Target, glutaredoxin: METIDKIKQQIAENTILLYMKGSPKLPSCGFSSQASQALMACGEKFAYVDILQNPDIRAELPKYAQWPTFPQLWVEGELIGGCDIILEMFQKGELQPLIKEAAARNEGDAE

Starting binder, a nanobody (VHH): QVQLVQSGGGLVQAGGSLRLSCAASVRISSLKLIGWYRQAPGKQRELVADISSTGFTYYADSGKGRFTISRDNAKNTVYLQMNRLKPEDTAVYYCHAVEDYDDENAAWGQGTQVTVSS

The site spanned helical target residues, including Gly30, Phe31, Ser33, Gln34, Gln37, Cys83, Asp84 and Leu87, and loop residues such as Lys21, Pro27, Cys29 and Thr69. The nanobody, numbered sequentially rather than by an antibody scheme, met it with all three CDR loops. All structures and effects on binding here were computed, and none was tested experimentally. Each round edited the baseline, the best design up to that point.

In round 1, after Asp102Glu in CDR3, the binder showed a predicted loss in affinity. Asp102 had packed against target Thr69. Glutamate kept the charge and added a methylene, but the model could not place this variant reliably, leaving the cause open.

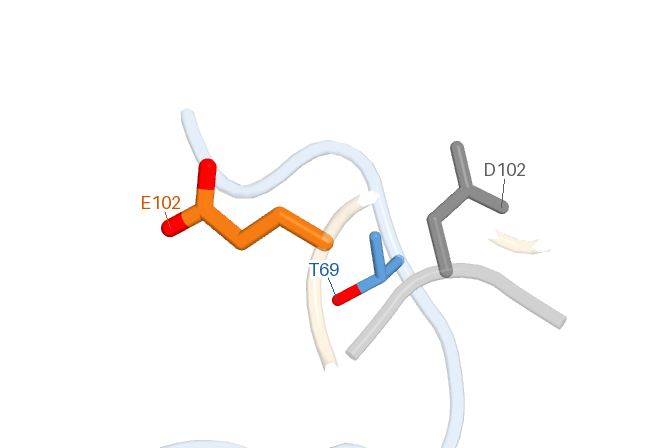
Asp102Glu by target Thr69, with the old side chain gray, the new one orange and target residues blue. Here and below, any dashes link polar atoms that lie close in one sampled model; the text counts only contacts that most of the models share.

Round 2 swapped in Tyr101Phe, also in CDR3, and the binder ended up weaker in the prediction. Both rings lay against target Phe31, Cys83 and Asp84. The missing hydroxyl may have suited this partly polar patch, though the contacts did not explain the loss.

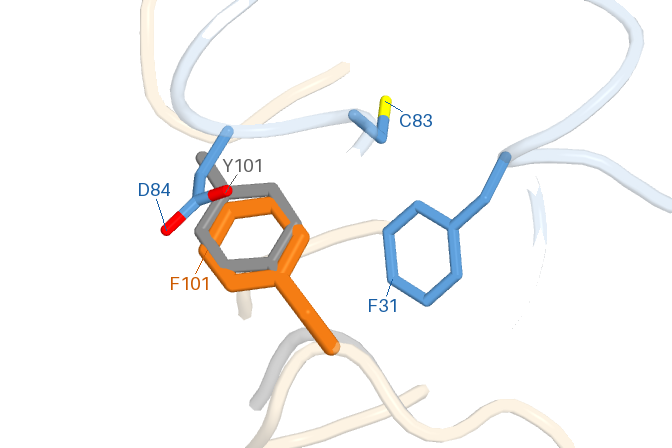
Tyr101Phe with target Phe31, Cys83 and Asp84.

For Val98Ser in round 3, the computed call was far better. This CDR3 position touched target Phe31 before and after, so no new contact accounted for the gain. A smaller, unbranched side chain may have fitted more easily beside the ring. Ser98 entered the baseline.

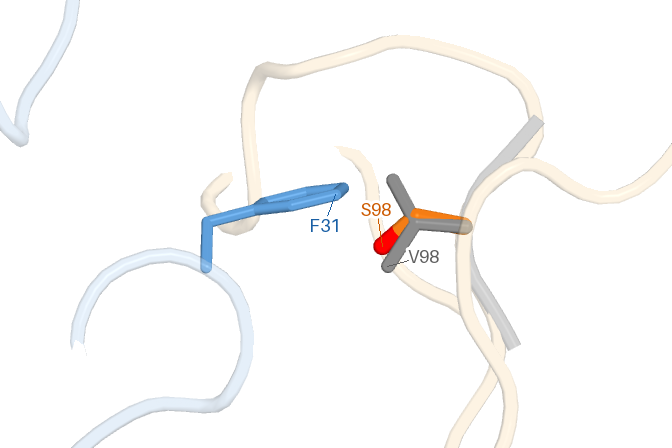
Val98Ser beside target Phe31.

Once Leu33Ala was introduced into CDR1 in round 4, the predicted interaction weakened sharply. Leucine had covered target Gly30, Phe31 and Gln34, whereas alanine reached only Phe31. Neighbors picked up some packing, but binder Tyr37, Asp50 and Phe56 lost hydrogen bonds to target Gly30, Ser33 and Gln34, respectively. Leucine's bulk probably kept the surrounding interface in register.

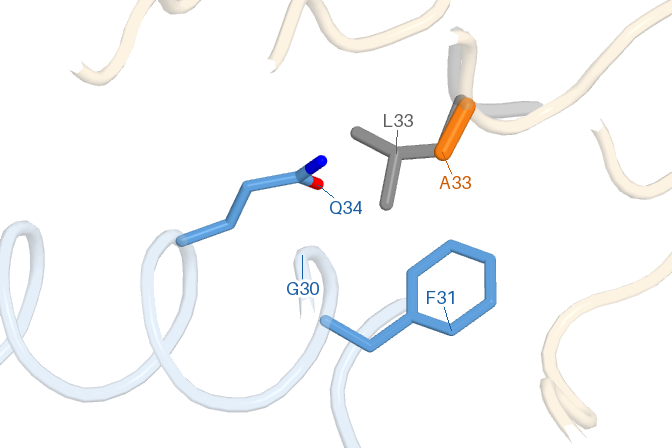
Leu33Ala with target Gly30, Phe31 and Gln34.

After Tyr101Ser in round 5, modeled affinity fell steeply. Serine hydrogen-bonded to target Asp84, and binder Lys32 gained a salt bridge to the same residue. These polar links apparently could not replace the ring's packing on target Phe31 and Cys83.

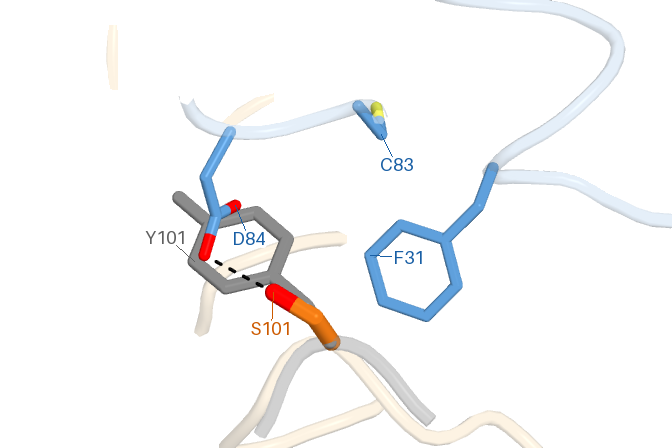
Tyr101Ser with target Phe31, Cys83 and Asp84.

With Leu33Arg swapped in for round 6, the binder was predicted to be much weaker. Arginine still covered target Gly30 and Phe31 and hydrogen-bonded to Gln34. However, binder Asp50 lost its own bond to Gln34, and binder Tyr37 its bond to the Gly30 backbone. Together with the alanine result, this suggested that the spot needed nonpolar bulk of about leucine's size.

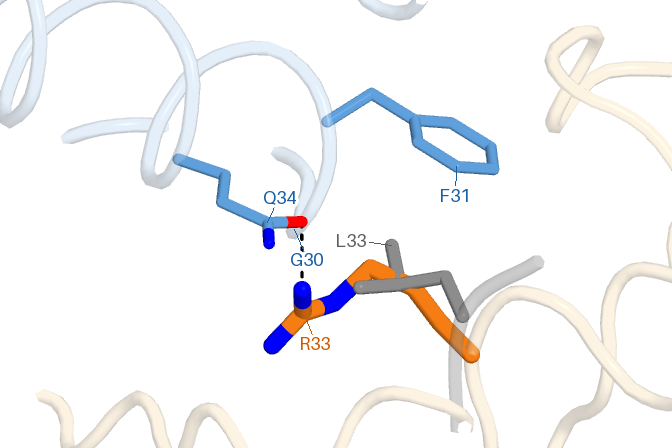
Leu33Arg with target Gly30, Phe31 and Gln34.

Round 7 combined Tyr58Asn + Ser98Ile, and the predicted call was far worse. Tyr58 in CDR2 had rested on target Pro27, Ser33 and Gln37, and Ser98 on target Phe31. No dependable binding arrangement emerged for the variant, so the lost ring and the added bulk could not be judged separately.

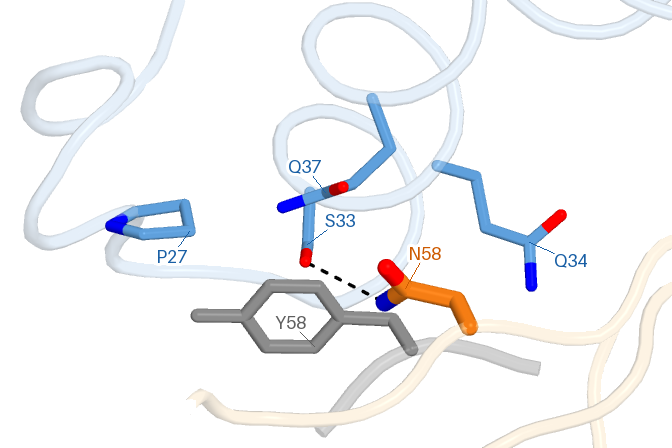
Tyr58Asn with target Pro27, Ser33, Gln34 and Gln37.

Once Thr54Gln + Tyr101Ile went in for round 8, the modeled interaction weakened. In CDR2, Thr54 had packed against and hydrogen-bonded to target Gln91, while glutamine touched Leu87 instead. Ile101 retained target Asp84 but not Phe31 or Cys83, and binder Phe56 moved off target Gln37 and Ala38 toward Gln91. Either edit could have been responsible.

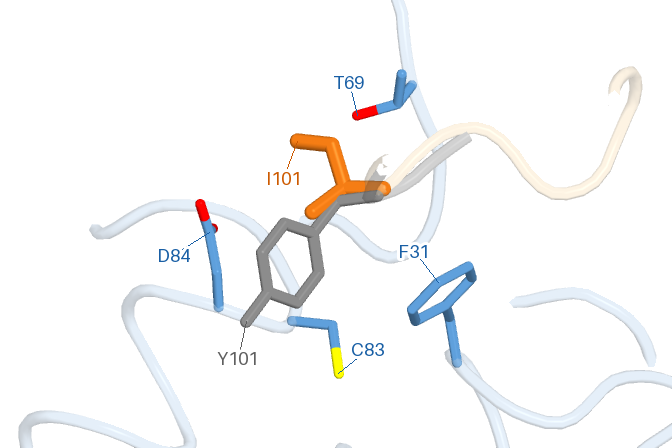
Tyr101Ile with target Phe31, Thr69, Cys83 and Asp84.

After Leu33Ser + Ser98Pro in round 9, predicted affinity was below the baseline's. Proline kept the contact with target Phe31. The new serine at binder position 33 lost target Gly30 and Gln34, and the same hydrogen bonds disappeared as with alanine. That resemblance hinted at the missing leucine, although proline's share was unknown.

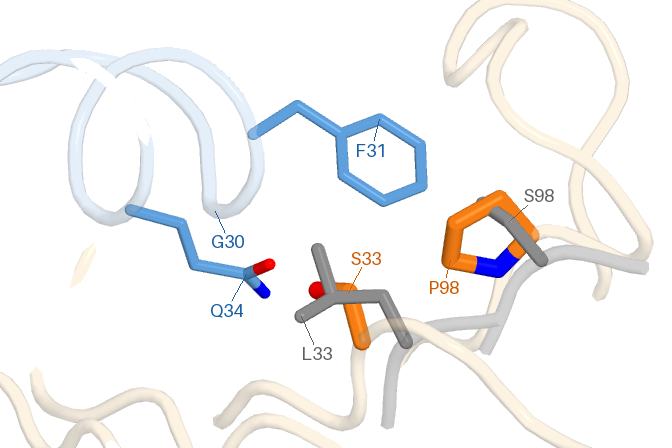
Leu33Ser + Ser98Pro with target Gly30, Phe31 and Gln34.

Round 10 swapped Phe56Val into CDR2, giving a far weaker binder in the model. The backbone hydrogen bond to target Gln34 survived, but valine packed only on that residue, where the ring had reached Gln37, Ala38, Leu87 and Phe90. Valine was probably too short to cover this largely nonpolar patch between helices.

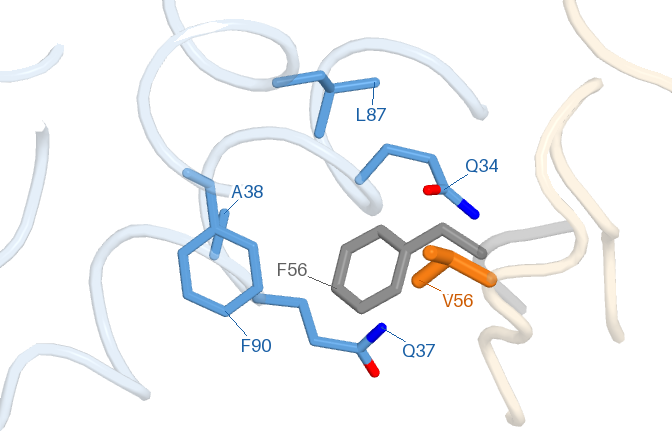
Phe56Val with target Gln34, Gln37, Ala38, Leu87 and Phe90.

On Ser98Arg in round 11, the computed call was much worse. Arginine still touched target Phe31, but binder Asp102 came away from target Thr69, and binder Asp103 from Cys29 and Phe31. The long, charged side chain seemed to dislodge the neighboring stretch of CDR3, consistent with limited room at position 98.

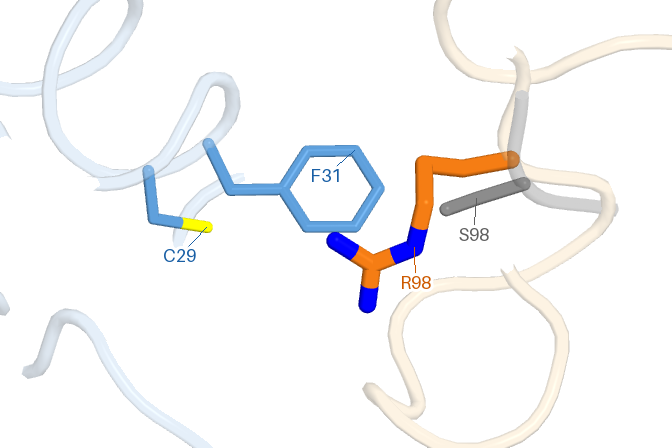
Ser98Arg with target Cys29 and Phe31.

Once Asp102Leu was introduced in round 12, the predicted interaction weakened greatly. Unlike aspartate, which had sat against target Thr69, leucine only grazed Thr69 and Phe31. Binder Asp103 also lost its packing on target Cys29 and Phe31. Since glutamate had fared poorly too, both the shortness and the polarity of aspartate may have helped seat the loop.

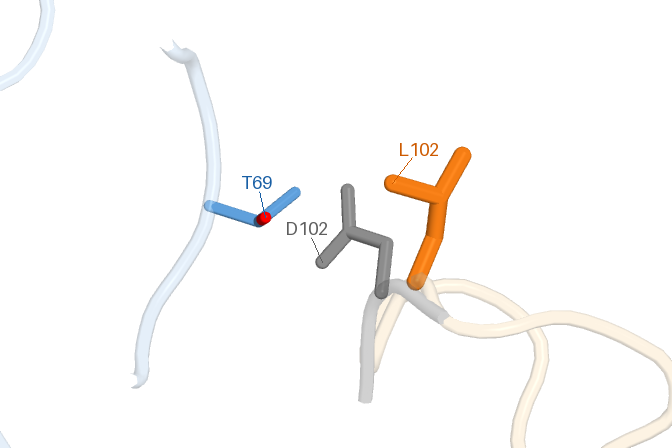
Asp102Leu beside target Thr69.

After Phe56Tyr in round 13, the binder showed a predicted gain in affinity. Tyrosine preserved the backbone bond to target Gln34 and the packing on Gln37, Ala38, Leu87 and Phe90. The hydroxyl made no identified hydrogen bond, so the contacts left the gain unexplained. Tyr56 joined Ser98 in the baseline.

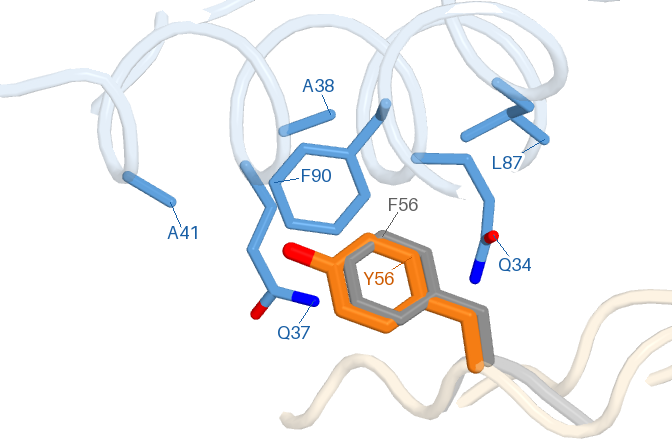
Phe56Tyr with target Gln34, Gln37, Ala38, Ala41, Leu87 and Phe90.

Round 14 swapped Tyr101Ser into this updated baseline, and the binder came out weaker in the prediction. As before, serine and binder Lys32 made polar links to target Asp84, while the packing on Phe31 and Cys83 vanished. The penalty was milder than in round 5, but again suggested that the ring was worth more than those links.

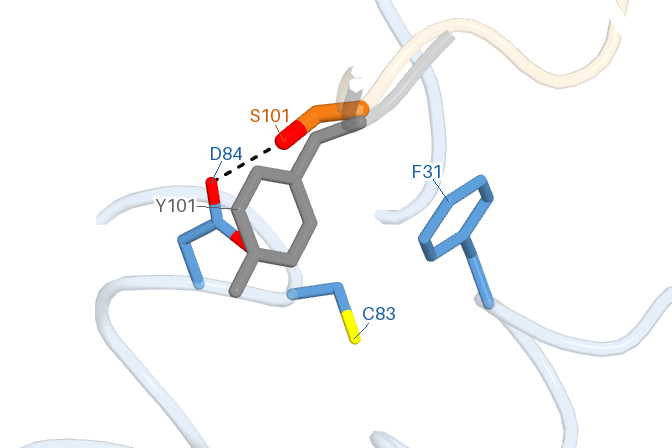
Tyr101Ser with target Phe31, Cys83 and Asp84.

For Thr54His + Tyr58Trp in round 15, the predicted call was better. Histidine kept the contact with target Gln91 and added Leu87, while tryptophan laid a broader ring on tyrosine's partners, target Pro27, Ser33 and Gln37. Binder Leu47 gained packing on target Cys29, and binder Ser52 on target Gln34. Binder Tyr56 shifted from Gln37 and Ala38 toward Gln91, and binder Tyr37 lost its bond to Gly30, which was evidently dispensable here. The larger rings may have improved surface coverage, but neither edit was tested alone. Both were carried forward.

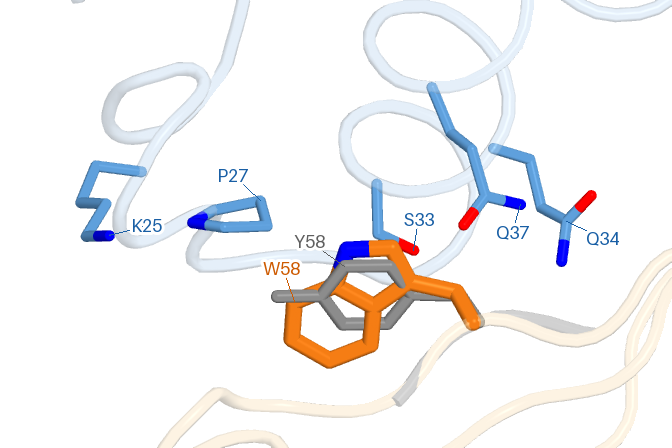
Tyr58Trp with target Lys25, Pro27, Ser33, Gln34 and Gln37.

Once His54Phe was introduced in round 16, the modeled interaction persisted essentially unaltered. Phenylalanine touched target Leu87 and Gln91 as histidine had, and also Glu88. Ring packing therefore seemed to matter more here than histidine's polar nitrogens. The baseline kept His54.

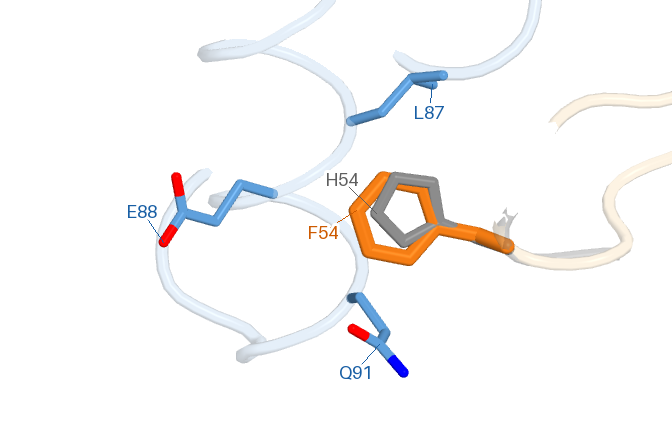
His54Phe with target Leu87, Glu88 and Gln91.

After Asp50Asn + Trp58Asn in round 17, both in CDR2, predicted affinity dropped. Asn50 retained the hydrogen bonds to target Ser33 and Gln34. Asn58 bonded to Ser33 and Gln37 but no longer covered Pro27. Binder Tyr37 regained its bond to target Gly30, while the packing by binder Leu47 and Ser52 was lost, as was the salt bridge from binder Glu104 to target Lys21. Losing the ring against proline was a plausible cost, but so was neutralizing Asp50.

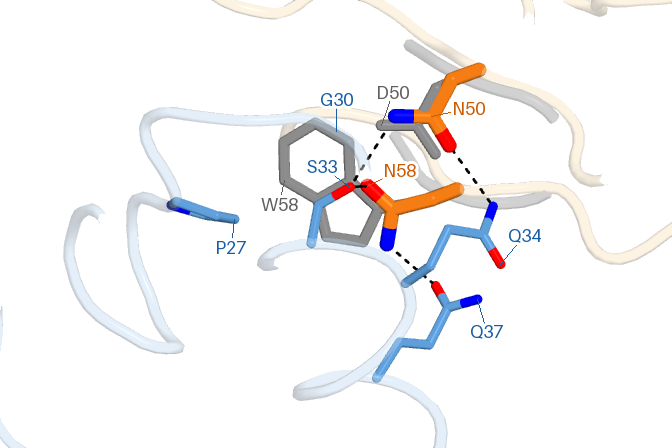
Asp50Asn + Trp58Asn with target Pro27, Gly30, Ser33, Gln34 and Gln37.

Round 18 swapped in Tyr56Leu + Asp102Glu, and the binder ended up weaker by prediction. Leucine kept the backbone bond to target Gln34 and the contact with Phe90, but traded Gln91 for packing on Gln34, Gln37 and Ala38. Glu102 scarcely reached target Thr69. Binder Ser52 and His54 gained hydrogen bonds, while binder Thr57 lost its backbone bond to target Gln37 and binder Lys32 left target Phe31. Asp102Glu had been unfavorable alone, so the loss could not be pinned on leucine.

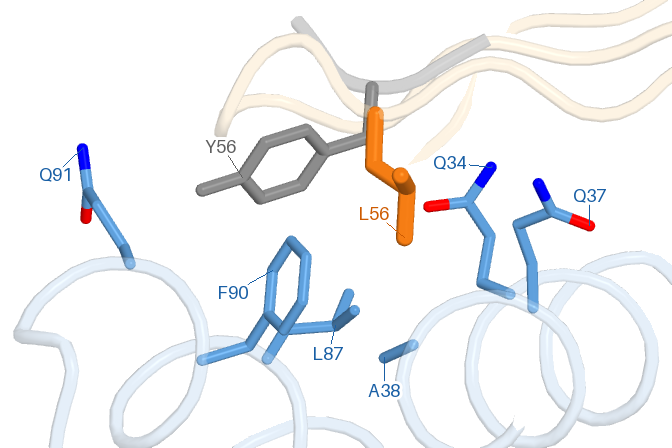
Tyr56Leu with target Gln34, Gln37, Ala38, Leu87, Phe90 and Gln91.

The best design overall was the round 15 baseline, carrying Thr54His + Phe56Tyr + Tyr58Trp + Val98Ser. Its interface was modeled with confidence, and it was predicted to bind far better than the start.

Final binder: QVQLVQSGGGLVQAGGSLRLSCAASVRISSLKLIGWYRQAPGKQRELVADISSHGYTWYADSGKGRFTISRDNAKNTVYLQMNRLKPEDTAVYYCHASEDYDDENAAWGQGTQVTVSS

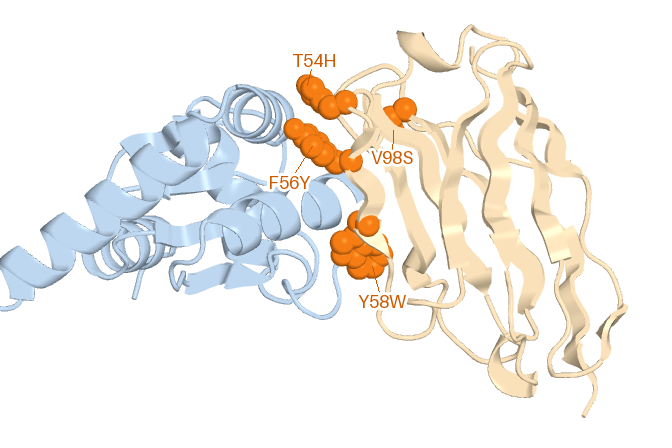
The final complex, with the target pale blue, the binder pale orange and side chains differing from the start as orange spheres.

Overall, the predictions favored a close fit around target Phe31, with leucine at binder position 33, a small serine at 98 and tyrosine at 101 extending to target Cys83 and Asp84. In CDR2 they favored rings: tyrosine at 56 against target Phe90, histidine or phenylalanine at 54 against Leu87 and Gln91, and tryptophan at 58 over Pro27, though the rings at 54 and 58 were only shown to help together. Aspartate was preferred at binder position 102, beside target Thr69. The best design also retained hydrogen bonds from binder Asp50 to target Ser33 and Gln34, and salt bridges from binder Asp103 to target Lys21 and from binder Glu104 to Lys21 and Arg58, none of them tested in isolation. The predictions argued against shrinking or charging position 33, crowding 98, enlarging 102, and giving up aromatic packing at 56, 58 or 101, even when new polar contacts appeared in its place.